# Side-chain substitutions in a nanobody against a DUF2203 family protein

The target is a DUF2203 family protein from an Acidobacteriota bacterium.

Target sequence: MSNNWFTPHTARLAAQRLEPLASRVSREFRRLQVVAPMPVTEGPVEPAYFAAVCRFHRVARRLSHEGVLFRDLAKGWFEFPARRAGRTVLLAWRLGEPVPAGWSERGQRDGPLRLDESGPWDDPADAS

Starting nanobody, numbered sequentially along the chain: EVQLVESGGGLVQAGGSLRLSCVASGITYNLVFMAWYRQPPGNERDWVATILDTLTFYADSVKGRFTVSRDNAKNTLYLQMNSLEPEDTATYYCWDYFNEIWGQGTLVTVSS

Co-folded model of the target and the binder:
């Protein structure tokens, strides 16, 4: 399978295209949070909870297959994998904010976002 | 190509602890919706635990003893197993709900 990564430009375009799907993923997750404190047992799952899990799974899988990573579903925070100077970094996508909202190195995901978009950014189109 | 590789299994005495790891490969990997299953010798694969972002779910037989967690920076899913019992003996597998793939498994043997 191909390795897909983004640049700040292609992430911006993808976020514009995928915004309705990402918004739905966050919304469906928040609906799950309302019902999810109930323990999952080996027995039958209540129909309303099962339906909510299925709705979430369906939309989240579609977004994930576009190469989008999930950072905080309740807040609507996502990430686009990118490569900067040959290193894997994560471009932040926060619903309602300009994309990218910043970037971080994969190992420092919980740190402050870097705001400088200057390159070099590896472009998948050039890597082939 | 996405792959899951479990590790951390081994032989442990009843009452002991082990931590299993499931390392995911691939730049676009998502650990947000994952599970642990186990297959006791000669039996079918049983669900153990699921993690969905901040939500965790456990089978009754392991609740209070097992904890699922992840470290997204390391692309790793964990299963902390405490107060192990002989019936916990099994090959443990991680499962990815998005890609619908299994890891290769790691054997846990709990002796009395």
């Amino acid at each position: 399978m191909s390795n897909n990564w983004f640049t700040p430009h292609t992430a911006r375009l993808a976020a514009q295209r995928l915004e309705p799907l990402a918004s739905r993923v966050s919304r469906e997750f928040r609906r799950l949070q309302v019902v999810a404190p109930m323990p999952v047992t080996e027995g039958p799952v209540e129909p309303a909870y099962f339906a909510a899990v299925c709705r979430f799974h369906r939309v989240a899988r579609r977004l994930s297959h576009e190469g989008v990573l999930f950072r905080d579903l309740a807040k609507g925070w996502f990430e686009f994998p990118a490569r900067r100077a040959g290193r894997t970094v994560l471009l932040a996508w926060r619903l309602g904010e300009p994309v990218p909202a910043g970037w971080s190195e994969r190992g420092q995901r919980d740190g402050p976002l870097r705001l400088d978009e200057s390159g070099p950014w590896d472009d998948p189109a050039d890597a082939s | 190509e996405v792959q899951l590789v479990e590790s951390g299994g081994g032989l442990v005495q009843a009452g002991g602890s082990l931590r299993l790891s499931c390392v995911a490969s691939g730049i676009t990997y998502n650990l947000v919706f994952m599970a642990w299953y186990r297959q006791p010798p000669g039996n079918e694969r049983d669900w153990v635990a699921t993690i969905l972002d901040t939500l965790t779910f456990y089978a009754d037989s392991v609740k209070g003893r097992f904890t699922v967690s992840r470290d997204n920076a390391k692309n790793t899913l964990y299963l902390q197993m405490n107060s192990l019992e002989p019936e916990d003996t099994a090959t443990y597998y991680c499962w990815d709900y998005f890609n619908e793939i299994w890891g290769q498994g790691t054997l846990v043997t709990v002796s009395s």

Every structure and binding outcome described here is computed rather than measured.

## The CDR2 and CDR1 surfaces

The first trial is Phe57Met, in CDR2, where the binder's phenylalanine lies against target Ala36 and Tyr49. Carrying it, the binder is predicted to attach about as firmly as its parent, the best design so far, which stays unchanged. Methionine keeps Tyr49 and trades Ala36 for target Met38, suggesting that an aromatic ring is dispensable here.

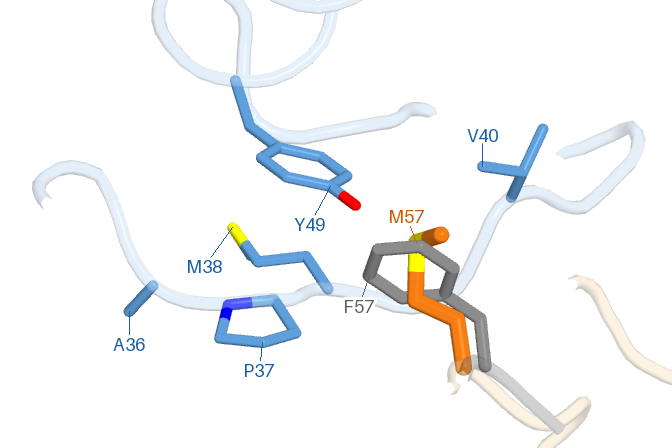
Phe57Met near target Ala36, Met38 and Tyr49, with the old side chain gray, the new one orange and target residues blue. Each close-up shows one of several predicted models, with close polar atoms joined by dashes; the description keeps to bonds found in a majority of the models.

In Thr28Ala + Leu55Ile, the threonine only grazes target Asn4, Leu69 and Pro81, while the leucine rests on target Phe29 and Ala36. The pair makes predicted binding stronger and becomes the parent. Ala28 settles onto target Leu69 and Pro81, Ile55 turns to target Leu32, and binder Ile27 and Asn30 gain packing. A small nonpolar group may let CDR1 sit closer, but neither substitution can be credited alone.

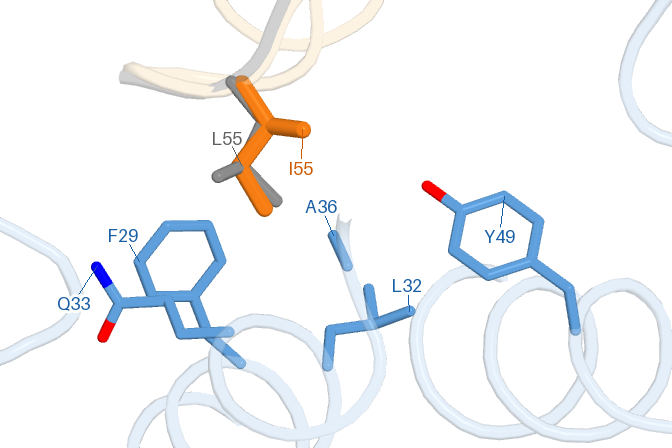
Leu55Ile beside target Phe29, Leu32 and Ala36.

## CDR1 along target residues 64 to 70

Asn30Met replaces a side chain that hydrogen-bonds to target Ser64 and the backbone of Val68 and Phe70, and packs against Leu69 and Phe70. In this variant, the modelled association is far weaker than in the parent. The binder shifts, and methionine meets target Arg109 instead. The asparagine amide probably anchors the loop through hydrogen bonds that methionine cannot reproduce.

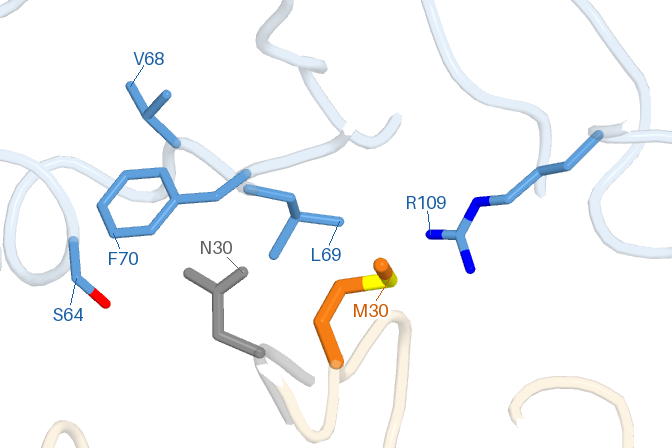
Asn30Met with target Ser64, Val68, Phe70 and Arg109.

Asn30Gln + Tyr97Ile alters the same asparagine and a CDR3 tyrosine that packs on target His57 and hydrogen-bonds to it through the backbone. Introduced into the parent, the pair is a large predicted setback. No reliable placement emerges. Glutamine may be too long to position its amide as asparagine does, although Ile97 could also be responsible.

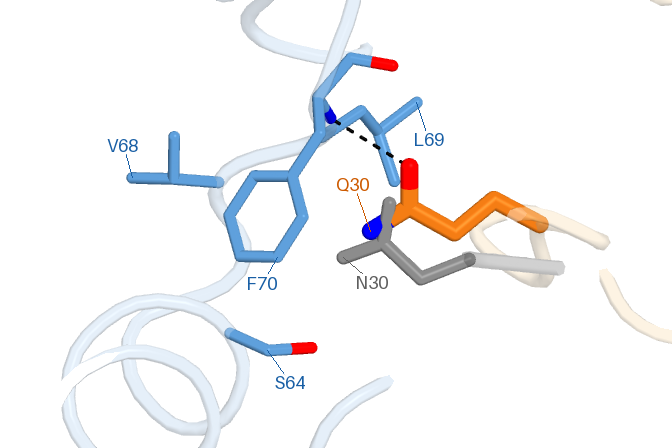
Asn30Gln near target Ser64, Val68, Leu69 and Phe70.

## CDR3 and the neighbouring loops

Phe57Tyr + Phe98Tyr adds a hydroxyl to each of two binder rings. Phe57 touches target Tyr49, while Phe98 lies among target His57, Ala60, Arg61, Ser64 and Phe70, its backbone hydrogen-bonded to His65. The pair is computed to be strongly unfavorable for binding. The arrangement of the complex becomes uncertain, perhaps because the enclosed site around position 98 accommodates a hydroxyl poorly.

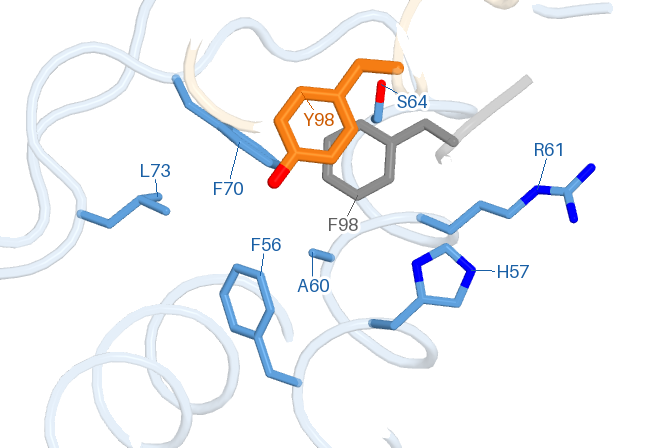
Phe98Tyr among target His57, Ala60, Arg61, Ser64 and Phe70.

Ile55Leu + Phe98Tyr combines that tyrosine with a return to leucine at position 55, where isoleucine contacts target Leu32. Carrying both, the binder is expected to attach far less firmly. Again no dependable complex is modelled. Since the starting design docks with Leu55, the tyrosine is the likelier cause.

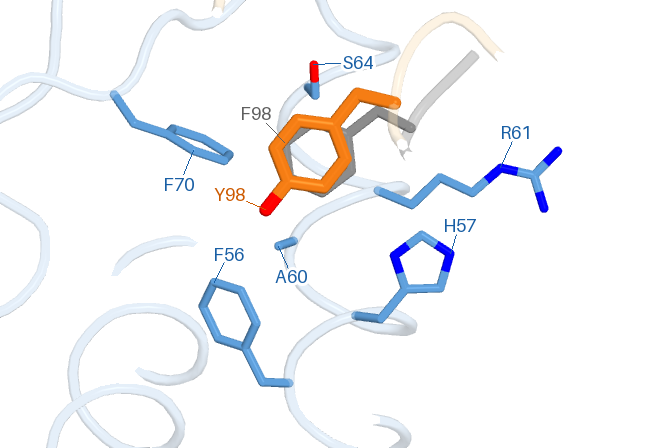
Phe98Tyr with target Phe56, His57, Arg61 and Phe70.

Asp53Tyr + Phe98Ser removes the same ring and enlarges an aspartate that lies against target Phe29 and Leu73. This makes predicted binding far weaker. The binder finds no well-defined position. Serine would leave the ring's site largely empty and tyrosine may crowd CDR2, but the effects cannot be separated.

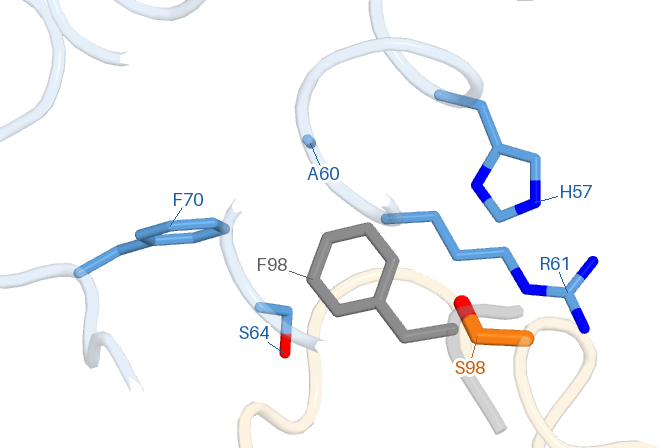
Phe98Ser near target His57, Ala60, Arg61 and Phe70.

In Leu52Gln + Tyr97Asp, the leucine is packed against target Phe29, Leu32 and Phe56, and the tyrosine against target His57. The variant's computed association is far weaker than the parent's. Its docking is unresolved. Both substitutions put strongly polar groups where larger nonpolar surfaces made contact, which plausibly disfavors burial.

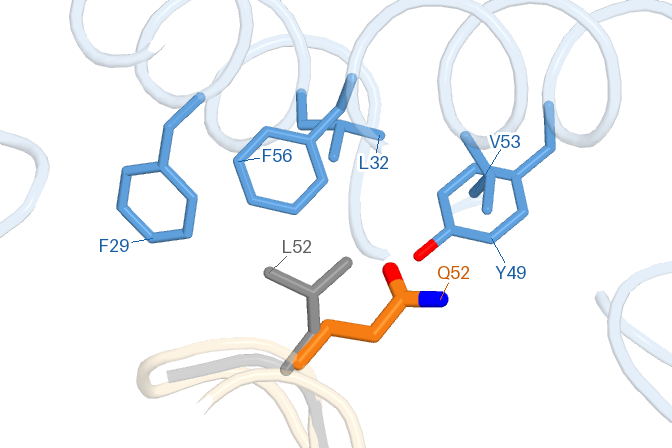
Leu52Gln, overlaid on the parent's pose, near target Phe29, Leu32 and Phe56.

Val32Met + Glu100Trp replaces a valine touching target Phe70 and a glutamate that forms a salt bridge with target Arg61. Together they are a major setback for predicted binding. No trustworthy structure results, so contacts offer no explanation, though the added bulk at either position may be hard to fit.

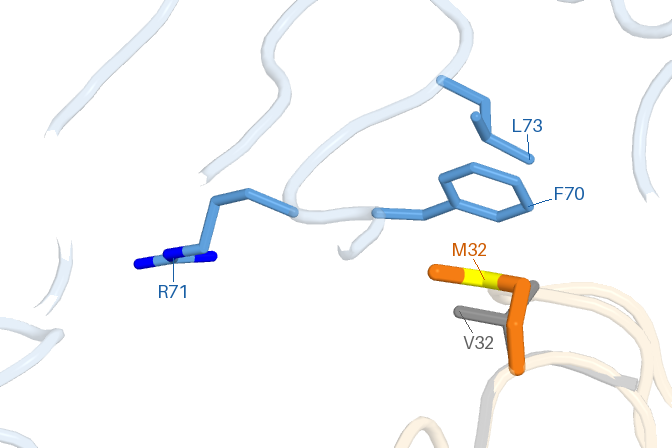
Val32Met beside target Phe70, Arg71 and Leu73.

## The flanks of CDR1 and CDR2

Ala28Ile + Phe33Ser enlarges the alanine on target Leu69 and Pro81 and removes a ring that rests on target His57. The pair is predicted to be unfavorable, and the parent stands. Ile28 reaches additionally to target Thr88 and Arg106, and Ser33 hydrogen-bonds to His57. However, binder Tyr97 loses its hydrogen bond to that histidine, and binder Asn30 its packing on target Phe70. The new contacts apparently do not compensate for these losses and the missing ring.

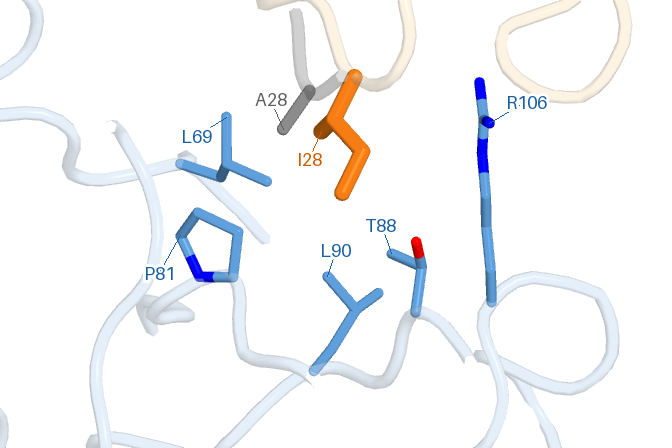
Ala28Ile with target Leu69, Pro81, Thr88 and Arg106.

Phe57Asn exchanges the ring on target Tyr49 for a small amide. Carrying it, the binder is predicted to attach more firmly, and this variant becomes the parent. Asn57 merely brushes target Pro37, while binder Ile27 gains contact with target Thr88 and binder Asp53 loses target Leu73. These contacts do not readily explain the gain; the position may simply be peripheral enough to accept a polar group.

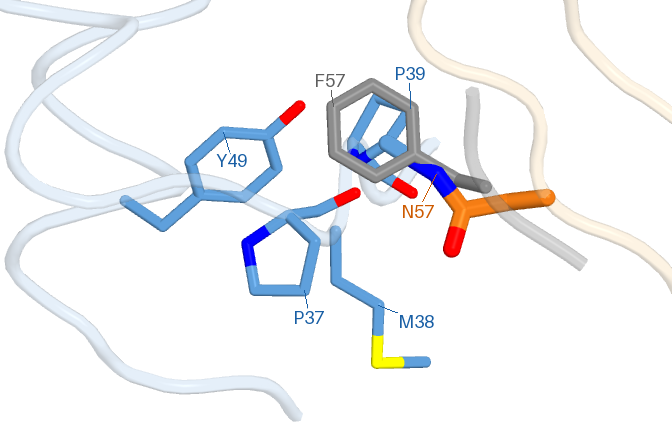
Phe57Asn near target Pro37, Met38 and Tyr49.

Gly26Ala + Leu52Ile changes a glycine with no persistent target contact and the leucine, which now touches target Phe29, Leu32, Val53 and Phe56. The pair makes modelled binding stronger and is carried forward. Ala26 makes no steady contact either, and Ile52 keeps the leucine's partners. Nearby, binder Phe33 gains target Phe56, Asp53 regains target Leu73, and Ile55 gains target Phe29. Isoleucine's branching may improve the fit, or alanine may stiffen CDR1; the trial cannot distinguish them.

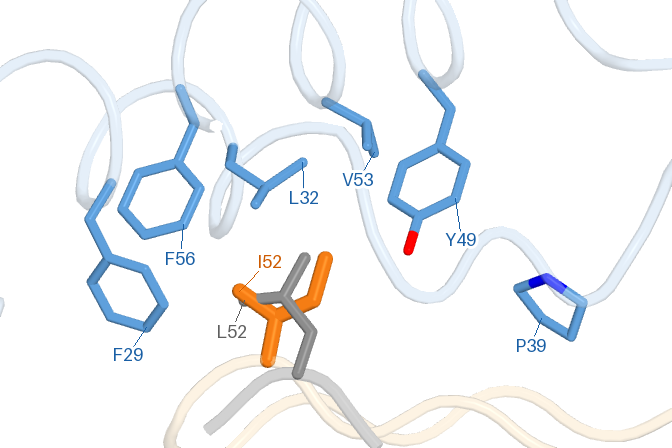
Leu52Ile against target Phe29, Leu32, Val53 and Phe56.

## The target helix at residues 56 to 65 and its surroundings

Ile55Val + Phe98Tyr shortens an isoleucine that now spans target Phe29, Leu32, Gln33 and Ala36, and modifies the ring lying between the helix and target Phe70. In this variant, the predicted association is far weaker than in the parent. Val55 retains only Ala36, and Tyr98 loses target Phe70 and His65. Hydrogen bonds from binder Ile27 and Asn75 to target Arg106 also disappear, as does one that the parent's Asn57 makes to target Tyr49. The interface seems to loosen as a whole.

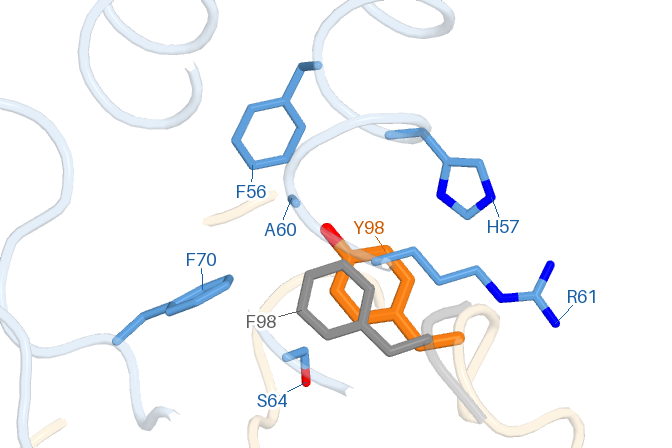
Phe98Tyr near target His57, Arg61, Ser64 and Phe70.

Phe33Ser + Phe98Tyr pairs the tyrosine with loss of a ring that now covers target Val53, Phe56 and His57. Introduced together, they are a large computed setback. Ser33 keeps only His57, with a hydrogen bond. Tyr98 preserves the phenylalanine's packing, but its backbone bonds to target Arg61 instead of His65. Lost nonpolar coverage and a slightly displaced CDR3 may both contribute.

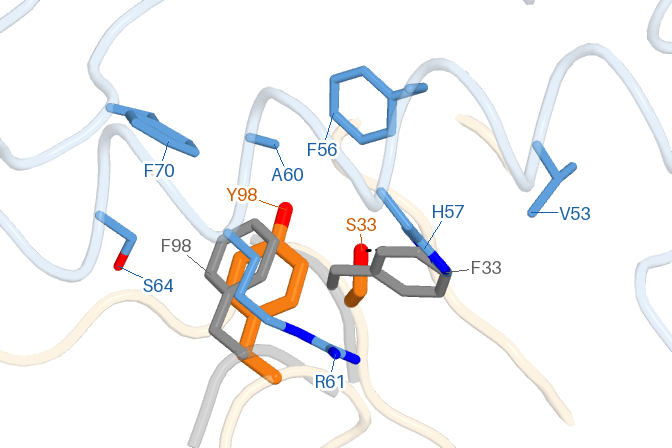
Phe33Ser and Phe98Tyr along target Val53, Phe56, His57 and Arg61.

Phe98Arg alone replaces the ring between the helix and target Phe70. It is predicted to be highly unfavorable. The complex has no reliable geometry, probably because a flexible cation fills the site poorly and sits close to target Arg61.

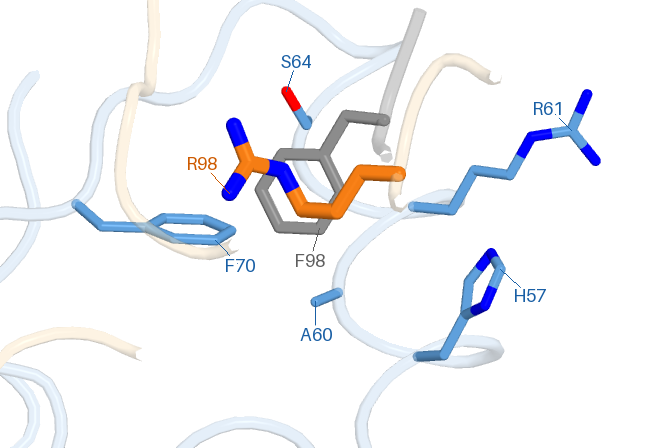
Phe98Arg near target His57, Ala60, Arg61 and Phe70.

Asn57Asp + Glu100Leu alters the hydrogen-bond partner of target Tyr49 and the salt-bridge partner of target Arg61. Carrying both, the binder is expected to attach about as firmly as the parent, which is retained. Asp57 only skims Tyr49, and Leu100 packs against Arg61. Neither polar interaction appears essential, although opposing effects could cancel.

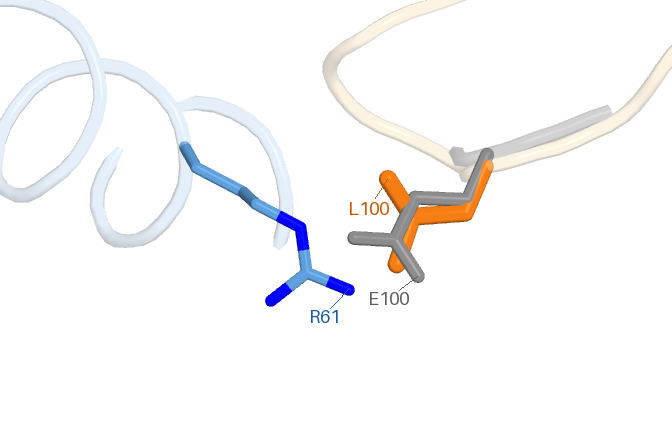
Glu100Leu beside target Arg61.

Asn30Ile + Val32Trp replaces the amide bonded to target Ser64, Val68 and Phe70, and the valine resting on target Phe70. The pair makes predicted binding far weaker. No credible docking is found. Isoleucine cannot supply the amide's hydrogen bonds, and tryptophan may be too large for the valine's place.

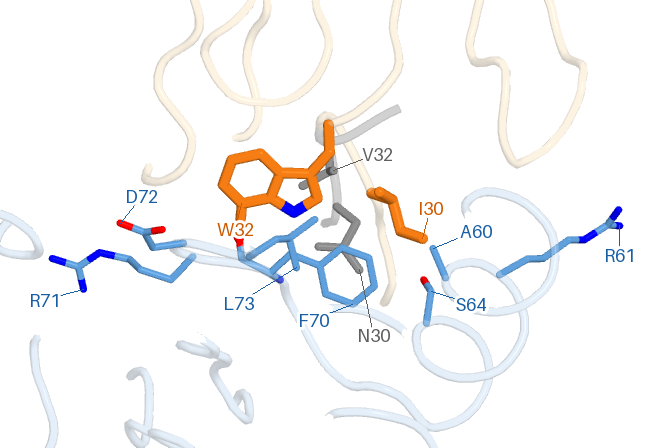
Asn30Ile and Val32Trp near target Ser64, Phe70 and Leu73.

## The interface as a whole

The best design carries Gly26Ala + Thr28Ala + Leu52Ile + Leu55Ile + Phe57Asn. It is predicted to bind far better than the starting nanobody, with a confidently modelled interface.

Its sequence is: EVQLVESGGGLVQAGGSLRLSCVASAIAYNLVFMAWYRQPPGNERDWVATIIDTITNYADSVKGRFTVSRDNAKNTLYLQMNSLEPEDTATYYCWDYFNEIWGQGTLVTVSS

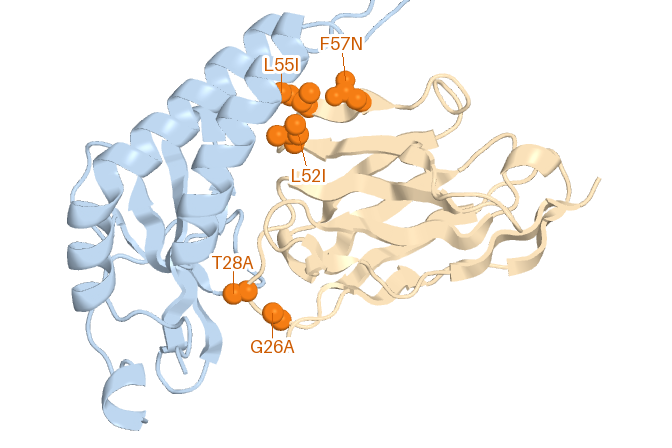
The final complex, with the target pale blue, the binder pale orange and the side chains that differ from the start as orange spheres.

The predictions favor two anchors in the binder: Asn30, whose short amide bonds to target Ser64 and the backbone of Val68 and Phe70, and Phe98, between the target helix and Phe70. Every variant changing either fares far worse. Methionine at 30 and arginine at 98 do so alone, whereas tyrosine at 98 does so only in tested pairs, though consistently.

Around these anchors, the predictions favor nonpolar coverage of target Phe29, Leu32, Val53 and Phe56 by binder Ile52, Ile55 and Phe33, with a small Ala28 against target Leu69 and Pro81. Binder Val32, Asp53 and Tyr97 are best retained. Paired substitutions argue, tentatively, against added bulk at binder positions 32 and 53, polar groups at 33 and 52, and shortening at 55. There is more latitude at 57, where asparagine is preferred to phenylalanine, and at 100, where glutamate or leucine appears acceptable but tryptophan remains suspect.